# Mutating a nanobody against a DUF4354 family protein

The target is a DUF4354 family protein from Pseudomonadota.

Target sequence: MNLKLFVAAVSCSVSFSAFADITDSIAVYSTQKNQGSVSLGEKSFFTKDFKISIANISNKPIDLNKICLRAFSKDGKEFKLDTIDEKLAKGLLSPGKSINGFAVFASDDASVSTAAVVKALSVCK

Starting nanobody sequence: QVQLVESGGGLVQPGGSLRLSCAASGFTISLYPMGWFRQDPGKEREFVAALRSRLGITAYADSVKGRFTISRDNAKNTLYLQMNNPKPEDTAVYYCARTDGAEDIYDPAVFQYWGQGTQVTVSS

Predicted starting complex, target first:
């Protein structure tokens, strides 16, 4: 009996069980784009745009409605989503497929300019 | 195809109320910043109100603050402008608009999608 075959079979089973969190089934690629500021009456907030690619790295369809995008600085500060391309937010993404779109993140101060990476979360707040 | 269709305009008395609707199709309104603008004949479009749904942020032009309320119904994919205590100077064509960006929402030039407008006339 091949030990590598045993490990592979166990890894497949463990990997399948570990995909209980939908975000383990996707890869998110992000490219920093423009940034800006918005004045809303007496309030201001700041923005940063990203190009986003979401890839389904599993063998099952992924429901994009169940995924939340968040942007993070190198120091781990989290930034909330302001705007998202519809095709990133709704529908099913087939196994092995990817999809591209834009997303915009925001903060009450200028700190969103430090956002460097976008990650997927399974809990939307 | 993105479409925005305003309705609910008409004649209203000063101090009354009117609710404008903007039915959206081809996209989900809660994903994008949206706004209301208005225009007098021969003038540029003027900002009225904006909603950034995911941030829970609303903004109003000073001239309408406290009188107008922007809101949405996600189930109906519809944006609203509740116009309370309208004044004769609120007479205009009202437009619903969507932007893909996060730029200054006071500027109509940053909005890419527009409705055809609905007339509101406040009697003098």
């Amino acid at each position: 009996m091949n030990l590598k075959l045993f490990v592979a079979a166990v890894s497949c089973s463990v990997s399948f069980s570990a995909f209980a969190d939908i975000t383990d089934s996707i890869a998110v690629y992000s490219t920093q784009k423009n940034q800006g500021s918005v004045s809303l009456g007496e309030k201001s907030f700041f923005t940063k745009d990203f190009k986003i690619s979401i890839a389904n790295i599993s063998n099952k369809p992924i429901d994009l409605n169940k995924i939340c995008l968040r942007a993070f600085s190198k120091d781990g500060k989290e930034f909330k989503l302001d705007t998202i391309d519809e095709k990133l937010a709704k529908g099913l993404l087939s196994p092995g497929k990817s999809i591209n779109g834009f997303a915009v993140f925001a903060s009450d101060d200028a700190s969103v300019s430090t956002a460097a990476v976008v990650k997927a979360l399974s809990v939307c707040k | 195809q993105v479409q925005l269709v305003e309705s609910g305009g008409g004649l209203v008395q000063p101090g009354g109320s009117l609710r404008l609707s903007c039915a959206a199709s081809g996209f989900t309104i809660s994903l994008y910043p949206m706004g209301w603008f208005r225009q007098d004949p021969g003038k540029e479009r003027e900002f009225v109100a904006a909603l950034r749904s995911r941030l829970g942020i609303t903004a109003y032009a000073d001239s309408v603050k406290g009188r107008f309320t922007i809101s949405r119904d996600n189930a109906k994919n519809t944006l609203y402008l509740q116009m309370n205590n309208p004044k004769p100077e609120d007479t205009a064509v009202y437009y619903c608009a969507r932007t893909d960006g996060a730029e200054d929402i006071y500027d109509p030039a940053v909005f890419q999608y527009w409705g055809q407008g609905t007339q509101v006339t406040v009697s003098s």

All structures and binding outcomes here are computed predictions, not measurements.

## 1. Alanine 102 to histidine

The binder's Ala102 (numbering sequentially along each chain) sits in CDR3, against the target's Thr47 and Val104. Is histidine here bad news for binding?

Yes, the prediction is worse, and the starting design remains the current lead. No reliable bound arrangement emerges, perhaps because the ring cannot fit a space that suits a methyl group.

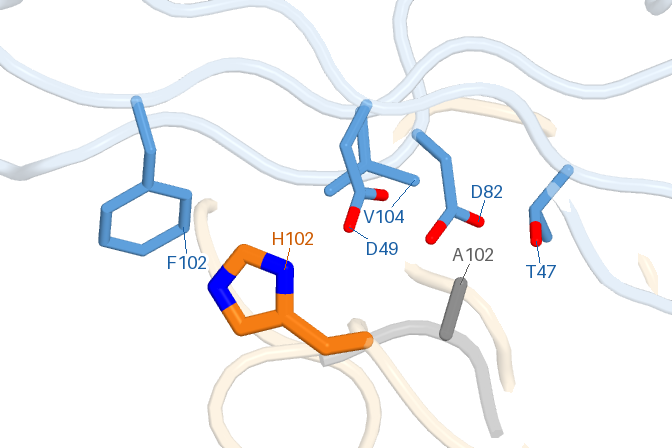
Alanine 102 to histidine, with the old side chain gray, the new one orange, and target residues including Thr47 and Val104 blue. Dashes in these pictures mark polar contacts in a single prediction; only those that persist from model to model count as bonds in the text.

## 2. Tyrosine 106 to arginine, valine 110 to phenylalanine

In CDR3, Tyr106 touches the target's Ser39 and Leu40 and hydrogen-bonds to the Ser39 backbone, while Val110 has no lasting contact. With arginine and phenylalanine, is predicted binding better, worse or the same?

About the same, so neither is kept. Arg106 preserves both Ser39 interactions but loses Leu40, and Phe110 finds no steady partner. The tyrosine ring appears dispensable, at least in this pairing.

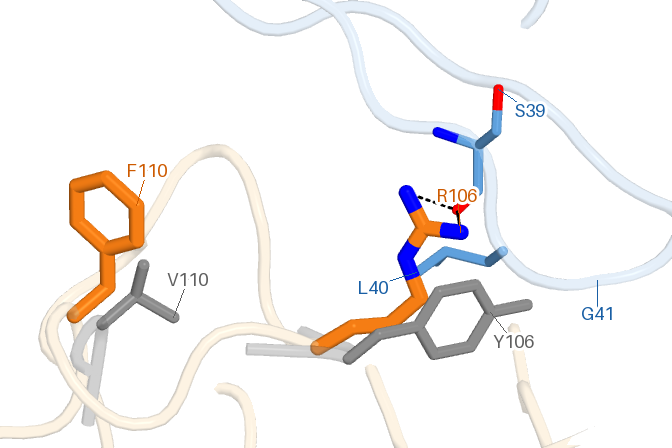
Tyrosine 106 to arginine and valine 110 to phenylalanine, with target Ser39, Leu40 and Gly41.

## 3. Tyrosine 106 to tryptophan

The binder's Tyr106, beside target Ser39 and Leu40, now becomes tryptophan. Which bin does this belong in: stronger binder, weaker binder or no change?

Weaker, by prediction, and we discard it. The nanobody can no longer be placed with confidence. Since flexible arginine is tolerated, the trouble may be tryptophan's broad, rigid shape.

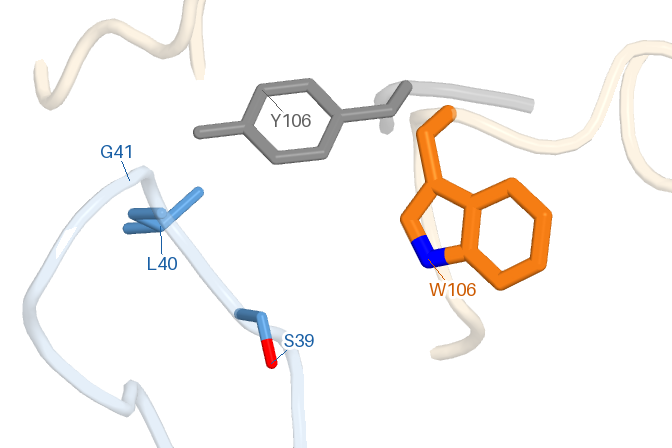
Tyrosine 106 to tryptophan, with target Ser39, Leu40 and Gly41.

## 4. Arginine 54 to leucine, isoleucine 57 to valine

In CDR2, Arg54 lies against the target's Leu81 and Asp82, and Ile57 against its Leu40 and Phe45. Is shrinking both bad news?

No, it is good news for predicted binding, and the pair enters the current lead. Leu54 keeps both neighbours and adds a backbone-to-backbone hydrogen bond with Asp82, while Val57 touches Phe45. The binder's Ser53 gains hydrogen bonds to target Asp82 and Thr83. The loop may sit closer against this strand, though neither mutation can take sole credit.

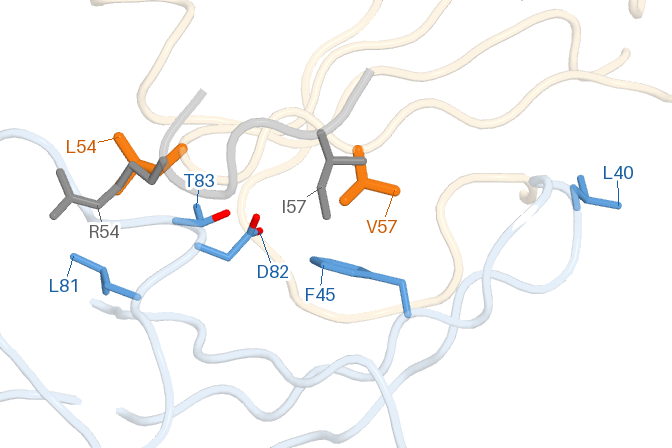
Arginine 54 to leucine and isoleucine 57 to valine, with target Leu40, Phe45, Leu81 and Asp82.

## 5. Threonine 28 to asparagine

Thr28 in CDR1 hydrogen-bonds to the target's Glu86 and Lys90 through its side chain, and to Glu86 through its backbone. Is asparagine better, worse or the same?

Far worse in the prediction, so threonine stays. Only the backbone bond survives, and the binder's Ser53 also loses a bond to target Asp82. Asparagine is polar too, but its amide probably cannot reproduce the hydroxyl's geometry.

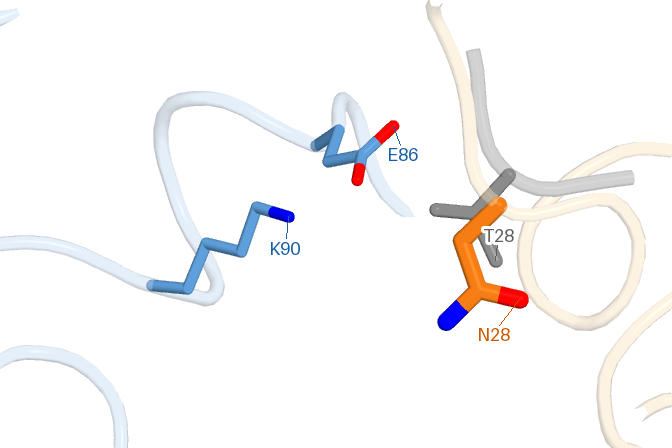
Threonine 28 to asparagine, with target Glu86 and Lys90.

## 6. Serine 53 to glycine

Ser53 in CDR2 hydrogen-bonds to the target's Asp82 and Thr83. Where would you sort glycine: stronger, weaker or unchanged?

It is predicted stronger and joins the current lead. Gly53 only grazes those residues, so the contacts do not explain the gain. Glycine may allow a backbone shape that serine strains.

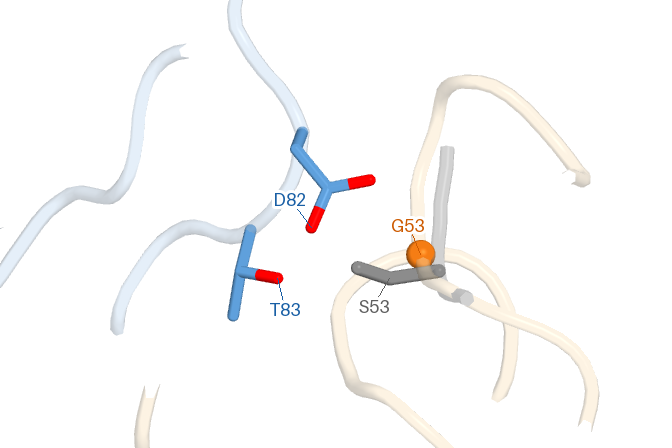
Serine 53 to glycine, with target Asp82 and Thr83.

## 7. Proline 33 to leucine

Pro33 in CDR1 rests on the target's Thr83. May I ask whether leucine spells trouble here?

No, modelled binding improves, and we carry Leu33 forward. It hardly reaches Thr83, and the binder's Leu55 loses touch with target Lys80, so the benefit may lie within the nanobody itself.

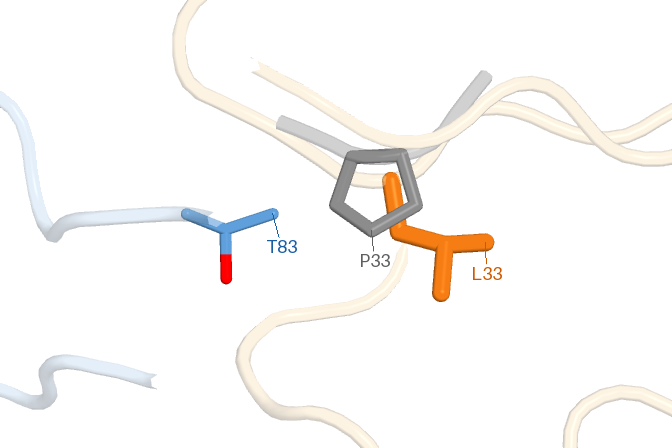
Proline 33 to leucine, with target Thr83.

## 8. Leucine 33 to threonine

The binder's new Leu33 only brushes target Thr83. Can you tell me whether threonine does better, worse or the same?

The prediction is about the same, and leucine stays. Thr33 makes equally little contact, while the binder's Leu55 regains target Lys80. Two such different residues faring alike suggests that what matters is removing proline's backbone constraint.

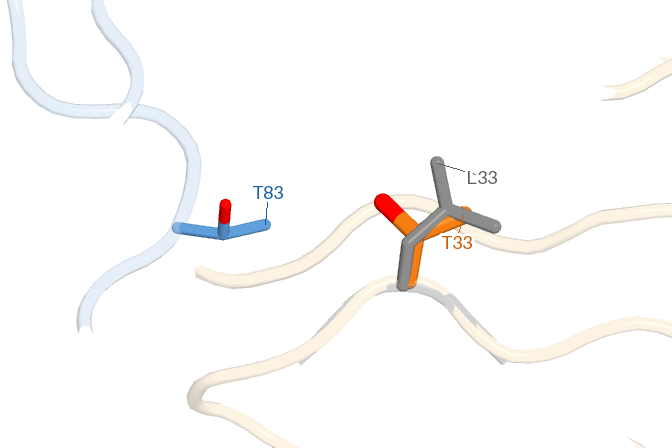
Leucine 33 to threonine, with target Thr83.

## 9. Tyrosine 32 to valine, isoleucine 105 to phenylalanine

Tyr32 in CDR1 lies across the target's Asp85, Glu86 and Phe102, hydrogen-bonding to the Glu86 backbone. Ile105 in CDR3 meets target Val38. Does this step go under stronger, weaker or no change?

Weaker, as computed, so both mutations are dropped. Phe105 still meets Val38, but Val32 loses the tyrosine's contacts and merely skims target Thr83. That loss is the likelier cause, though the step does not isolate it.

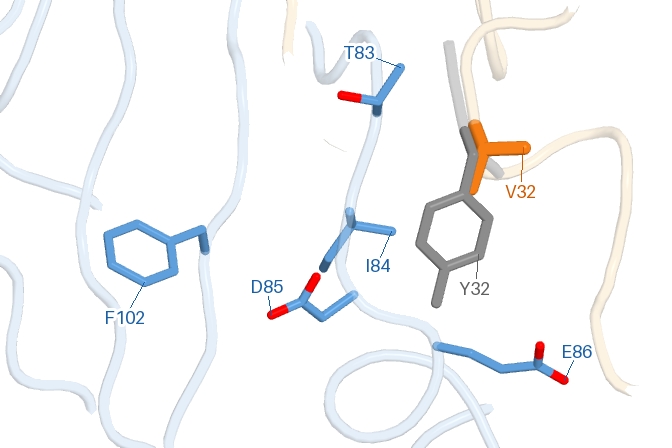
Tyrosine 32 to valine, with target Thr83, Asp85, Glu86 and Phe102.

## 10. Glycine 53 to proline

Gly53 in CDR2 scarcely contacts the target's Asp82 and Thr83. Is filling the position with proline bad news?

Yes, predicted binding is far worse, and glycine stays. Pro53 actually makes more contact with both residues. Together with the serine result, this suggests that the loop needs glycine's backbone freedom or its small size.

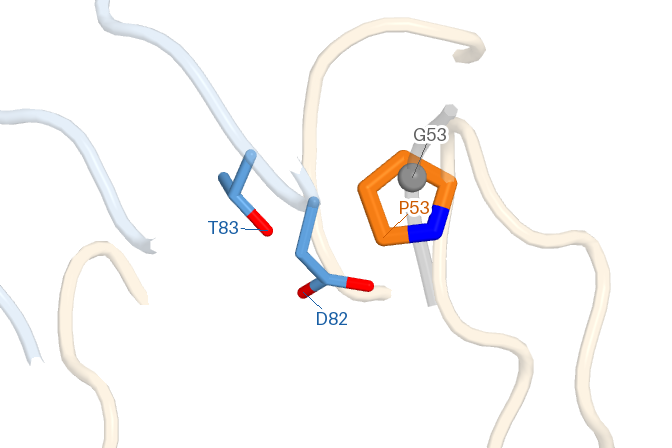
Glycine 53 to proline, with target Asp82 and Thr83.

## 11. Valine 57 to threonine, glycine 101 to aspartate

In the current lead, Val57 touches target Leu40 and Phe45, while Gly101 in CDR3 grazes target Asp49, Thr83, Phe102 and Val104. Is the more polar pair better, worse or the same?

Far worse, by prediction, and neither is kept. Thr57 loses Leu40, and Asp101 brings its negative charge close to Asp49. Charge repulsion, a hydroxyl on a hydrophobic patch, or both could be responsible.

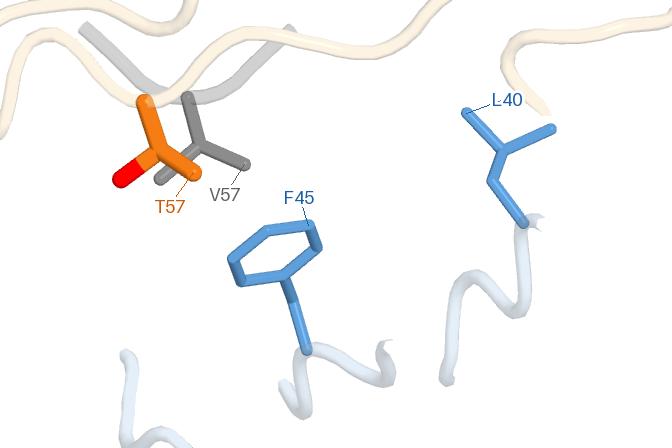
Valine 57 to threonine, with target Leu40 and Phe45.

## 12. Arginine 52 to phenylalanine

Arg52 in CDR2 leans on the target's Phe45 and Asp82, forming a salt bridge with the latter. Which bin takes phenylalanine: stronger, weaker or unchanged?

Stronger in the prediction, and this becomes the current lead. Phe52 gives up the salt bridge but keeps both neighbours and reaches target Val38. The binder's Gly53 and Leu55 gain backbone hydrogen bonds to Asp82, and Leu55 touches target Lys80 again. The ring probably suits the hydrophobic patch while the loop's backbone satisfies the aspartate.

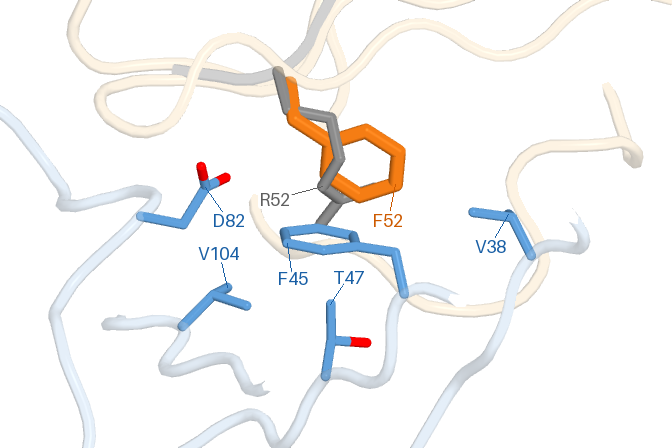
Arginine 52 to phenylalanine, with target Val38, Phe45 and Asp82.

## 13. Valine 57 to arginine, threonine 58 to tryptophan

In CDR2, Val57 covers the target's Leu40 and Phe45, and Thr58 just brushes Leu40. Are two larger side chains bad news?

Yes, computed binding is worse, and we drop both. Arg57 keeps Phe45 and forms a salt bridge with target Asp108 but loses Leu40, which Trp58 hardly reaches. The salt bridge may not repay the lost packing, although tryptophan could also contribute.

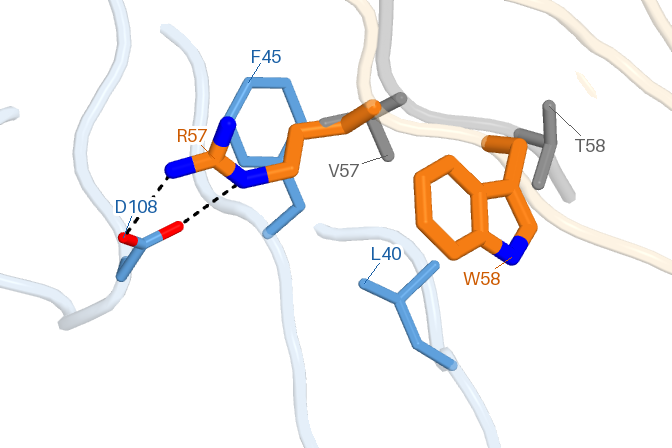
Valine 57 to arginine and threonine 58 to tryptophan, with target Leu40, Phe45 and Asp108.

## 14. Aspartate 100 to methionine

Asp100 in CDR3 sits against the target's Phe102. Would you call methionine better, worse or the same?

The prediction is about the same, so aspartate stays. Met100 adds contacts with target Thr83, Ile84 and Asp85, including a backbone hydrogen bond to Thr83. However, the binder's Tyr32 loses target Phe102, and the binder's Ala102 loses target Asp49 and Val104. Gains and losses plausibly cancel.

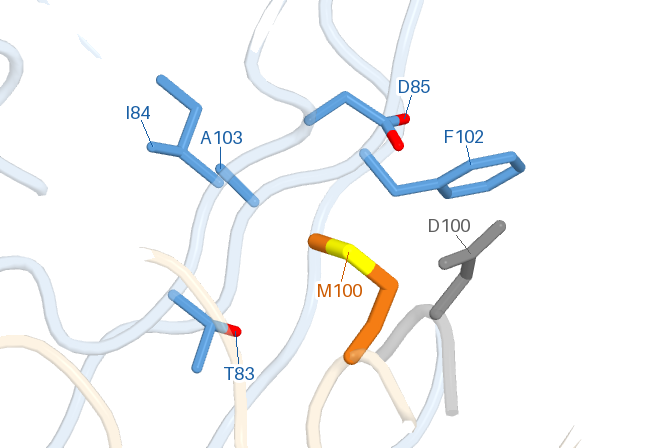
Aspartate 100 to methionine, with target Thr83, Ile84, Asp85 and Phe102.

## 15. Leucine 31 to phenylalanine, isoleucine 105 to threonine

Leu31 in CDR1 nestles against the target's Ile84 and Glu86, pairing backbones with Ile84. Ile105 in CDR3 touches target Val38. Do we file this step under stronger, weaker or no change?

Much weaker, as modelled, and it is set aside. Phe31 keeps leucine's contacts and adds target Ala89, whereas Thr105 has no stable contact. Losing the hold on Val38 is a plausible cause, but the larger ring at 31 may share the blame.

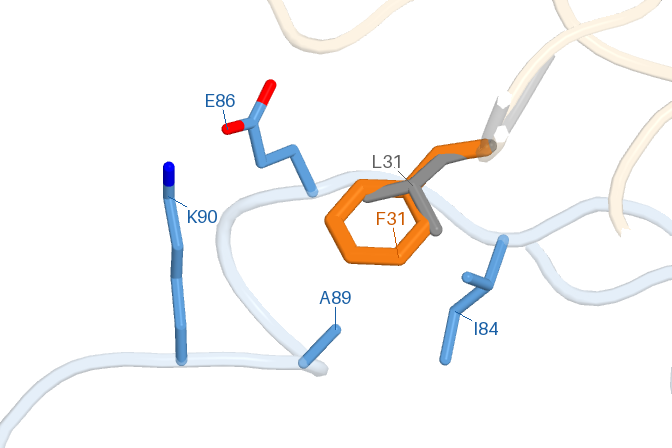
Leucine 31 to phenylalanine, with target Ile84, Glu86 and Ala89.

## 16. Leucine 55 to isoleucine

Leu55 in CDR2 touches the target's Phe45, Lys80 and Asp82, with a backbone hydrogen bond to Asp82. Is its isomer bad news?

Neither good nor bad for predicted binding, so leucine stays. Ile55 retains everything except Lys80, which suggests that this contact matters little.

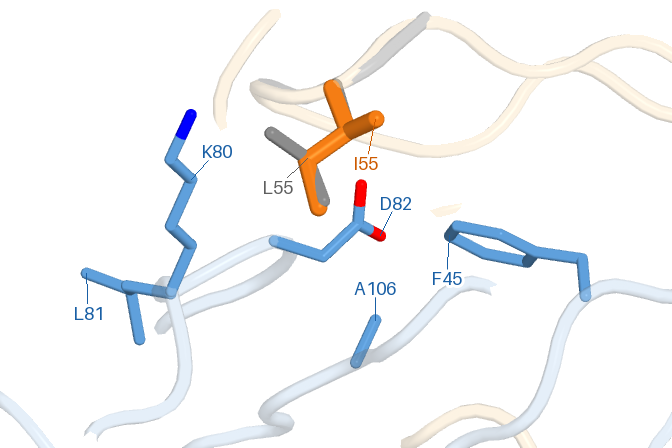
Leucine 55 to isoleucine, with target Phe45, Lys80 and Asp82.

## 17. Leucine 31 to glycine

The binder's Leu31 contacts target Ile84 and Glu86 and bonds to Ile84 through its backbone. Is glycine better, worse or the same?

It is predicted to be far worse, and leucine stays. The backbone bond persists, but the packing vanishes. The binder's Tyr32 and Tyr106 also lose target Asp85 and Val38, respectively, so leucine probably helps seat the wider interface.

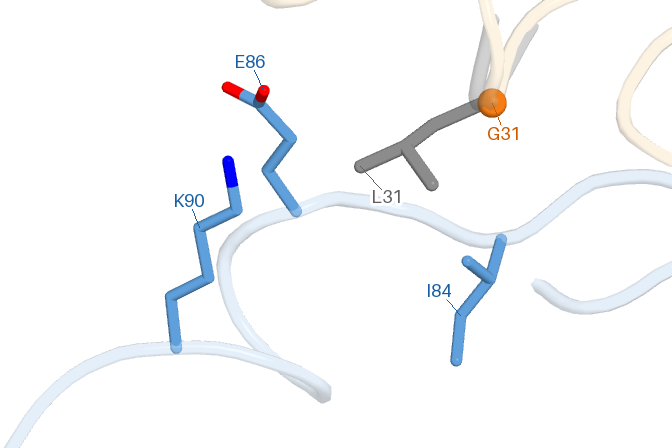
Leucine 31 to glycine, with target Ile84, Glu86 and Lys90.

## What this target wants from a binder

The best design comes from step 12 and is predicted to bind far better than the start. It carries proline 33 to leucine, arginine 52 to phenylalanine, serine 53 to glycine, arginine 54 to leucine and isoleucine 57 to valine.

Final sequence: QVQLVESGGGLVQPGGSLRLSCAASGFTISLYLMGWFRQDPGKEREFVAALFGLLGVTAYADSVKGRFTISRDNAKNTLYLQMNNPKPEDTAVYYCARTDGAEDIYDPAVFQYWGQGTQVTVSS

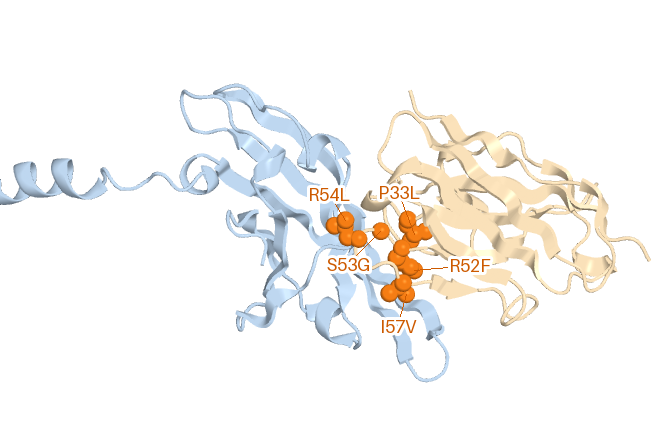
The final complex, with the target pale blue, the binder pale orange and side chains that differ from the start as orange spheres.

In CDR1, the predictions favor threonine at 28 for the target's Glu86 and Lys90, leucine at 31 against its Ile84, and probably tyrosine at 32. At 33, leucine or threonine is preferred to proline.

In CDR2, they favor a hydrophobic loop that bonds to target Asp82 through its backbone. Phenylalanine at 52 covers target Val38 and Phe45, glycine suits 53, and aliphatic side chains fill 54, 55 and 57, though the evidence at 54 and 57 comes from paired mutations.

In CDR3, they favor small alanine over histidine at 102 and disfavor tryptophan at 106. Paired mutations also suggest keeping 105 hydrophobic for target Val38, avoiding polar residues at 57, and keeping negative charge at 101 away from target Asp49. Throughout, the predictions favor hydrophobic fit and well-placed hydrogen bonds over simply adding contacts or salt bridges.